Antibody design against a SnoaL-like protein from Allokutzneria

The target is a SnoaL-like domain-containing protein from Allokutzneria, possibly just one domain of it. Its site spans helical surface and neighbouring strands and loops, mixing hydrophobic and charged side chains.

Target sequence: MAAEKKNFTVEVWADFWKDPLAATGGETVLADDIVGHWPGDPEPVRGLRDYTARIQRLLTEMPTLRLELLSHATSGDAVFLHYVARGTGVDGPFETQGMDRLTLRDGLVVENLIRYDEAVFTRALGRS

Starting antibody Fv, with each chain numbered sequentially: VH: QVQLQQSRAELARPGASVKMSCKASGYSFTGSIMQWVKQRPGQALEWIGYILPEDGFIKNNQKFKDKATLTADKSSSTAYMQLSSLTSDDSAVYYCARRRGRTIYWGQGTTLTVSS VL: DIVLTQSPAILSVTPGDSVSLSCRASQSVRELLHWYQQRSHESPRLLITYANERASGIPSRFSGNGSGTDFTLNINSVETEDFGMYFCQQFDLNQHTFGGGTKLEIK

Predicted starting complex, target first:
Amino acid sequence: MAAEKKNFTVEVWADFWKDPLAATGGETVLADDIVGHWPGDPEPVRGLRDYTARIQRLLTEMPTLRLELLSHATSGDAVFLHYVARGTGVDGPFETQGMDRLTLRDGLVVENLIRYDEAVFTRALGRS
Amino acid sequence: QVQLQQSRAELARPGASVKMSCKASGYSFTGSIMQWVKQRPGQALEWIGYILPEDGFIKNNQKFKDKATLTADKSSSTAYMQLSSLTSDDSAVYYCARRRGRTIYWGQGTTLTVSS
Amino acid sequence: DIVLTQSPAILSVTPGDSVSLSCRASQSVRELLHWYQQRSHESPRLLITYANERASGIPSRFSGNGSGTDFTLNINSVETEDFGMYFCQQFDLNQHTFGGGTKLEIK
């Protein structure tokens, strides 16, 4: 049965990314019609199934990936999250900074605009 | 060359424990999970669990959570699996495997025979 | 728990035939599905990852399709080295599950 939805908080985001492999119930703060905008993608990712699949693929390929929240701000229905991403790539440890702009509707995330330096992840995966 | 070299075949008695190893060479030991897989003769592959050597995080198949203990030693690039309270059902070939790029490297397997 | 059911259990064919092997999941695994080949006395060999992406060095006669619950491995024009066992594996981060296998044997 589907898990009951819960209101998004910055703490939920931070707790998930501190240890994503151990996380449970992370999709309970996401709307079923969520839209994700990844850097370099010509089209957004639409719907909870495909959105969570994209996150799971990232963690499958980079299971060491952790995001540490550096700062955040709220403006209306938007939550801006500034973070550092760290992991271990093919040539050793890496880190880079990124930003998510979340849009909330009735306490659930309906949109995520994601911006980070895509080249750092490409190099870490050995896909130069 | 990327290799996963597994320890030699084991012969054990019921009730004993064994610890087998999987040594990685030719690329970074950290950065991806190491999974462990069981295969009894003529049977399907059975997932035991995985470990992330970077921090020791483990996911187990529930069936094996009290049977198999997974560890890793980053300094020697070696993952370990200890099997406890052995029975004849534990007689099998055990594999380690991990992803690199668009392939998965498999160890050669360690055969465990449990007999009285 | 996620169960993968492979069918048929045994598939008898003549070299040159084209075949399809089925893997059905008890719940959606999205595209997180591997296909492996295992010859007698050998370690498994990855053929397909993410349901339809050929692994490095795998001949083009192997292809995969499907998503969600229904997955197919296609082998166009079976060669003599292709006989052996074929397994699917779903690789969700919370559990990895194997199917029971399909034996591809010479008719």

At the start, the heavy chain covers target Leu21, Pro63 and Thr64 and pairs with Arg66, while the light chain lies along the helix running from Ala53 to Glu61. All structures and outcomes here are computed, not measured, and may be mistaken. Each round modifies the baseline, the best design so far.

Round 1 changes heavy Ser32 to Tyr, heavy Lys59 to Leu, light Tyr50 to His and light Leu93 to Gln, and comes out far behind in the prediction. No reliable pose emerges. The heavy positions only grazed the target, but light Tyr50 hydrogen-bonded to target Glu61 and light Leu93 lay against target Leu21 and Leu59. Disturbing those contacts may be costly, though no change is isolated.

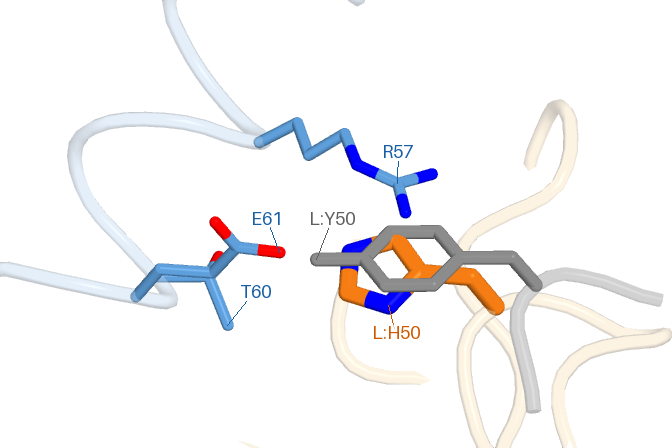
Light Tyr50 to His near target Arg57, Thr60 and Glu61, with the old side chain gray, the new one orange and the target blue. Only one of the repeated predictions is pictured each time, with dashes for its possible hydrogen bonds; the description keeps to bonds found in a majority of the models.

Round 2 changes light Arg30 to Thr, which comes out ahead in the prediction and becomes the baseline. The CDR-L1 arginine hydrogen-bonded to target Thr52 and Gln56. Threonine gives up those bonds, keeps Ala53 and meets Arg49. Light Leu32 gains target Ala53, light Asp92 reaches target Gln56, and the light Leu93 backbone hydrogen-bonds to that glutamine. A shorter side chain may let the loops settle closer.

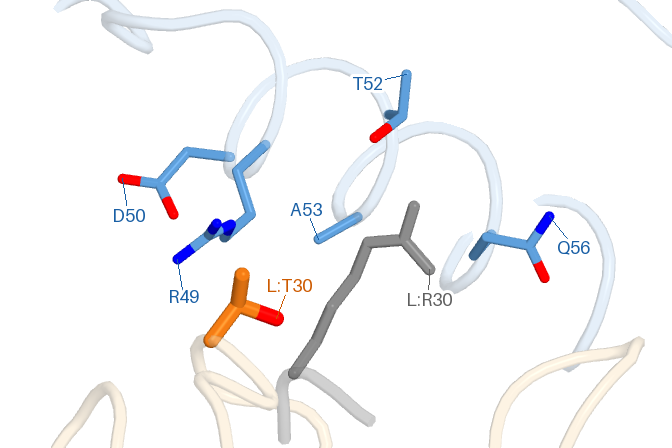
Light Arg30 to Thr near target Arg49, Thr52, Ala53 and Gln56.

In round 3, heavy Gly31 to Ala moves the design ahead in the prediction and is kept. This CDR-H1 glycine only skimmed the surface, whereas alanine rests against target Thr88 and Gly89. Its methyl probably fills a small gap.

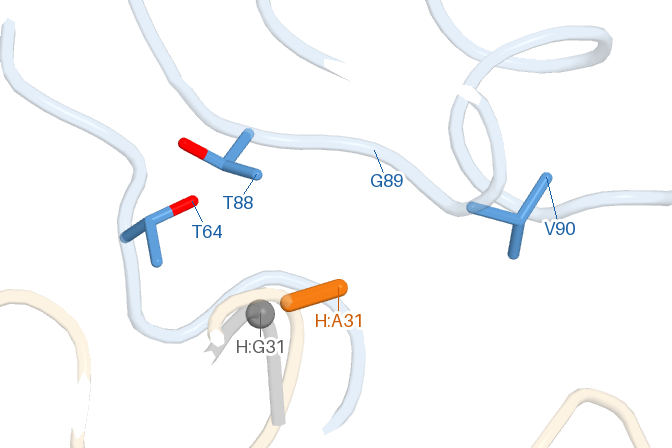
Heavy Gly31 to Ala beside target Thr88, Gly89 and Val90.

Round 4 tries light Leu93 to Tyr, and the prediction puts it behind. The CDR-L3 ring still touches target Leu21, Gln56 and Leu59, but the backbone hydrogen bond moves from Gln56 to Thr60. Heavy Leu52, light Ser28 and light Asp92 also lose contacts, suggesting that the bulkier residue displaces the antibody.

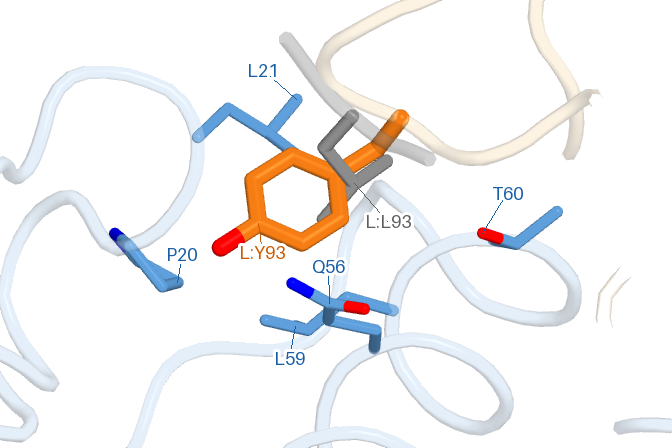
Light Leu93 to Tyr among target Leu21, Gln56, Leu59 and Thr60.

With heavy Leu52 to Gln, round 5 comes out behind in the prediction. Leucine in CDR-H2 bridges target Leu21, Pro63 and Thr64, and glutamine loses Thr64. A polar amide without a hydrogen-bond partner likely suits this greasy patch less well.

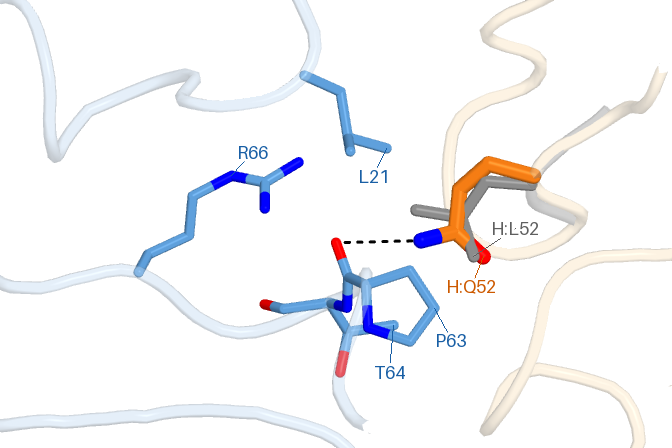
Heavy Leu52 to Gln near target Leu21, Pro63 and Thr64.

Round 6 changes heavy Ser28 to Ile and comes out about level in the prediction, so serine stays. This CDR-H1 position trades target Val90 for Asp91, and heavy Tyr27 also leaves Val90. The added bulk seems merely to relocate contact.

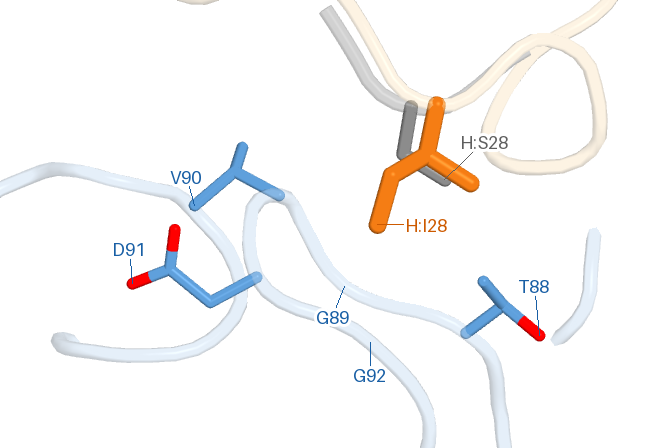
Heavy Ser28 to Ile beside target Val90 and Asp91.

Light Thr30 to Ile, in round 7, falls behind in the prediction. Both residues touch target Arg49 and Ala53, so the local contacts do not explain it. Heavy Tyr27, heavy Leu52 and light Ser28 lose contacts, which may reflect a shifted pose.

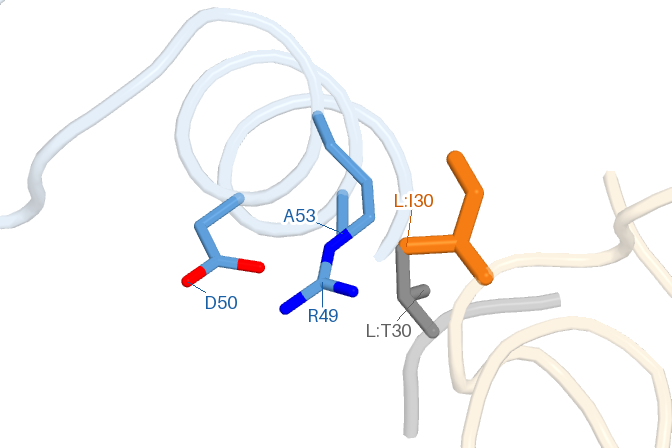
Light Thr30 to Ile near target Arg49, Asp50 and Ala53.

Round 8 combines heavy Ser32 to Trp, heavy Tyr50 to Leu, light Glu31 to Thr and light Tyr50 to Ala. It lands far behind in the prediction, without a dependable pose. Light Glu31 sat unfavorably near target Asp50, and heavy Tyr50 only brushed target Leu21. Tryptophan may crowd the area by target Pro63, and alanine cannot replace light Tyr50's hydrogen bond, but the causes are inseparable.

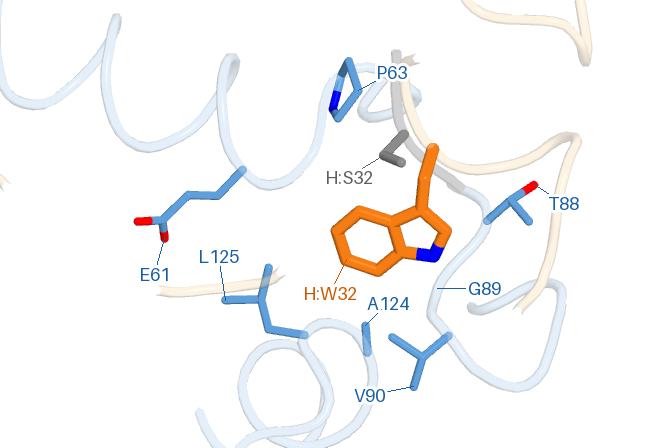
Heavy Ser32 to Trp, laid onto the baseline pose near target Glu61, Pro63 and Val90.

Round 9 changes heavy Ile33 to Leu and, in CDR-H3, heavy Arg100 to Gly, Gly101 to Ala and Arg102 to Leu. The set comes out ahead in the prediction and is carried forward. Position 33 keeps target Pro63. The two arginines had little contact, and their replacements just brush target Arg127. Heavy Ala101 now meets target Gly126 and forms a backbone hydrogen bond to Arg127. Heavy Arg99 reaches target Glu61, though it also nears the positive Arg127, and light Leu93 loses target Thr60. Shedding positive charge may let the loop approach, but the credit belongs to the group.

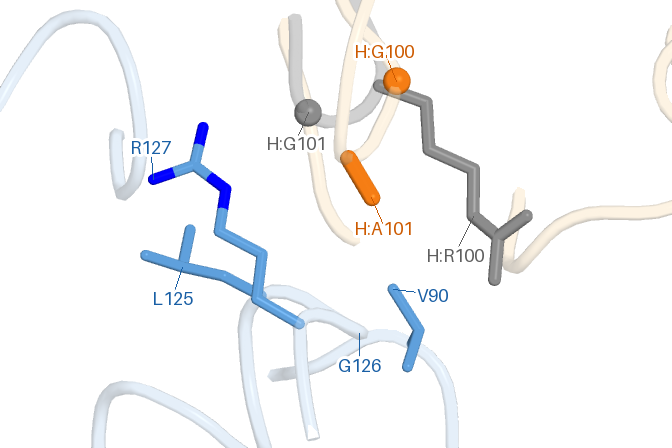
Heavy Gly101 to Ala and Arg100 to Gly near target Leu125, Gly126 and Arg127.

Round 10 brings heavy Thr30 to His with light Ser28 to Trp, Thr30 to Glu and Glu31 to Asn, and the prediction places it far behind. Heavy position 30 stays peripheral. Tryptophan gains target Arg49 and a hydrogen bond to Asp50, and asparagine removes one acid near Asp50, but light Glu30 puts another there. That repulsion may contribute, along with lost heavy-chain contacts to target Glu61, Gly89 and Val90.

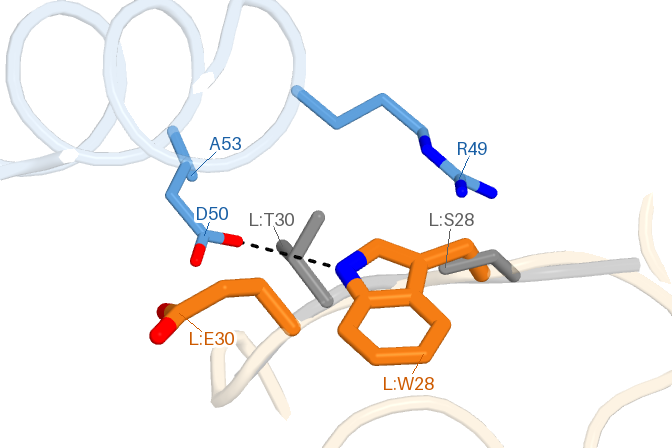
Light Thr30 to Glu and Ser28 to Trp near target Arg49, Asp50 and Ala53.

Round 11 changes heavy Ala101 to Leu and light Ser28 to Gly, Tyr50 to Arg and Phe91 to His. Far behind in the prediction, it yields no trustworthy pose. Light Ser28 was marginal, but leucine may not fit against target Gly126, arginine would face target Arg57, and histidine is more polar than the phenylalanine that covered target Thr60. Any of these could matter.

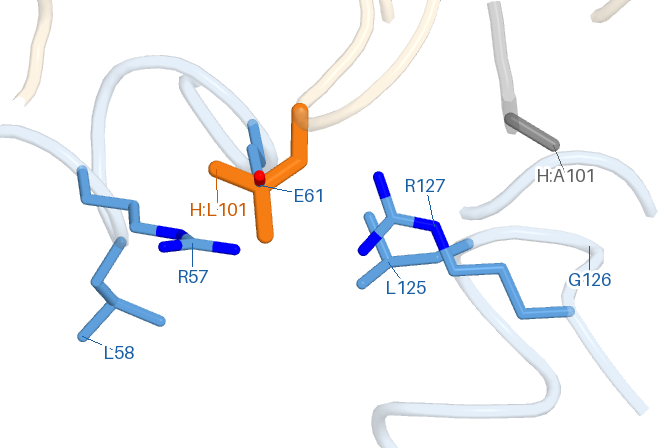
Heavy Ala101 to Leu, laid onto the baseline pose near target Glu61, Gly126 and Arg127.

In round 12, heavy Ser32 to Ala leaves the prediction essentially unchanged and is not kept. Either residue only grazes target Pro63, so the hydroxyl appears to matter little.

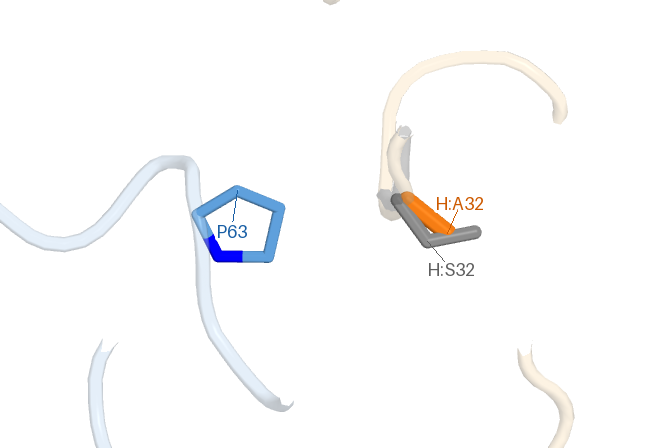
Heavy Ser32 to Ala beside target Pro63.

Round 13 joins heavy Ser28 to Thr, Asp55 to Thr and Lys59 to Tyr with light Tyr50 to Leu, and comes out far behind in the prediction. Heavy Thr28 hydrogen-bonds to the target Val90 backbone, while heavy Tyr59 finds no steady partner. Heavy position 55 loses its salt bridge to target Arg66, and light Leu50 loses target Glu61. Heavy Glu54 and Arg99 form salt bridges to those two residues instead, apparently without compensating. Light Glu53 also parts from target Arg57.

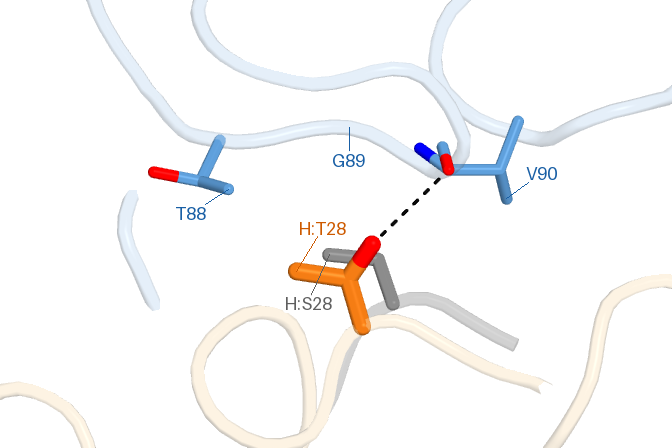
Heavy Ser28 to Thr beside target Thr88, Gly89 and Val90.

Round 14 makes light Tyr50 to Leu alone, which finishes behind in the prediction. The CDR-L2 tyrosine lay against target Arg57 and Glu61 and hydrogen-bonded to the latter, whereas leucine only skims Arg57. Heavy Ala101 and Lys59 gain contacts as heavy Ala31 and Arg99 lose some. The ring's reach and its hydroxyl probably both help, and their loss may explain part of round 13.

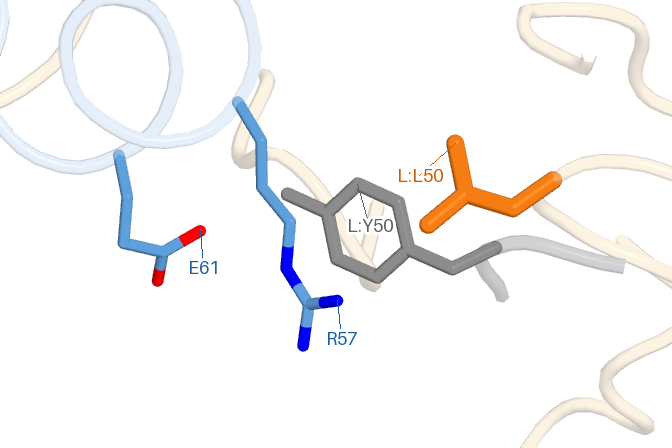
Light Tyr50 to Leu near target Arg57 and Glu61.

Round 15 changes heavy Tyr50 to Met, Leu52 to Met, Asp55 to Tyr and Arg99 to His, ending far behind in the prediction. Heavy Met50 has no steady contact, while Met52 keeps leucine's partners. Heavy Tyr55 touches target Thr64 and Arg66 but cannot form the salt bridge, and heavy His99 loses target Glu61. The bond from heavy Glu54 to target Thr88 also goes. These polar losses are plausible causes.

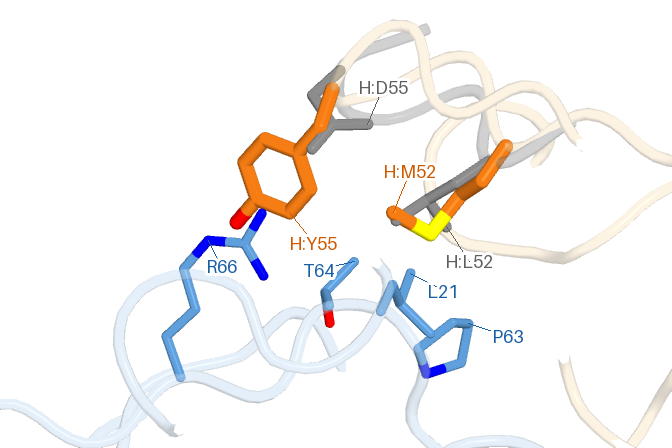
Heavy Leu52 to Met and Asp55 to Tyr near target Leu21, Pro63, Thr64 and Arg66.

In round 16, heavy Tyr50 to Ser, Glu54 to Ser and Asp55 to Gly accompany light Leu93 to Phe, and the design comes out far behind in the prediction. The shortened CDR-H2 side chains give up the bonds to target Thr88 and Arg66, and heavy Phe57 leaves target Ala22. Light Phe93 keeps target Leu21 and Leu59 and gains Thr60, but loses Gln56 and the backbone bond to it. Both chains may share the cost.

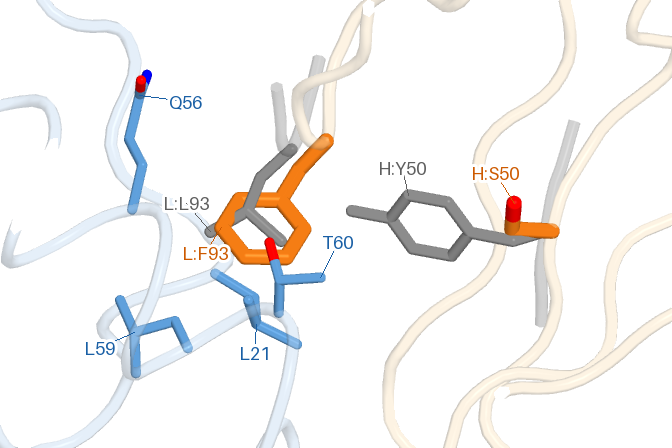
Light Leu93 to Phe and heavy Tyr50 to Ser near target Leu21, Gln56, Leu59 and Thr60.

The best design is the baseline from round 9, far ahead of the start in the prediction and with a confidently modelled interface. It carries light Thr30 and heavy Ala31, Leu33, Gly100, Ala101 and Leu102.

Final sequence: VH: QVQLQQSRAELARPGASVKMSCKASGYSFTASLMQWVKQRPGQALEWIGYILPEDGFIKNNQKFKDKATLTADKSSSTAYMQLSSLTSDDSAVYYCARRGALTIYWGQGTTLTVSS VL: DIVLTQSPAILSVTPGDSVSLSCRASQSVTELLHWYQQRSHESPRLLITYANERASGIPSRFSGNGSGTDFTLNINSVETEDFGMYFCQQFDLNQHTFGGGTKLEIK

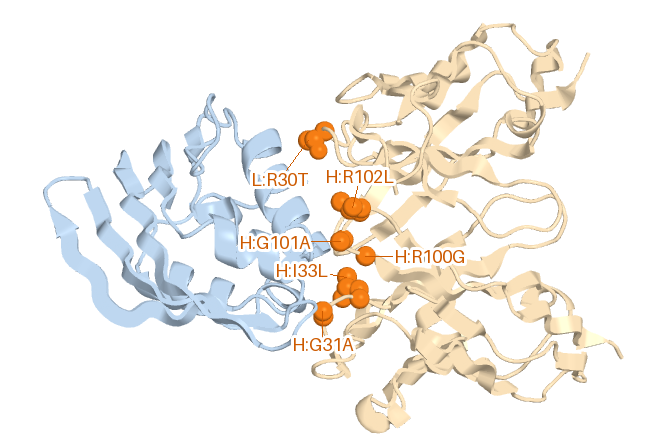
The final complex, with the target pale blue, the binder pale orange and side chains that differ from the start as orange spheres.

The predictions favor leucine at heavy 52 and light 93, flanking target Leu21, and tyrosine at light 50, against target Arg57 and Glu61. They favor compact residues nearby: threonine at light 30 by target Ala53, and alanine at heavy 31 by target Thr88 and Gly89. On evidence from grouped changes only, they also favor a less positive CDR-H3 with Ala101 against target Gly126, and keeping heavy Glu54 and Asp55 for target Thr88 and Arg66.

They disfavor glutamine at heavy 52, tyrosine at light 93, leucine at light 50, and arginine or isoleucine at light 30. Large rings at heavy 32 and an acid at light 30 are suspect, though neither was tried alone.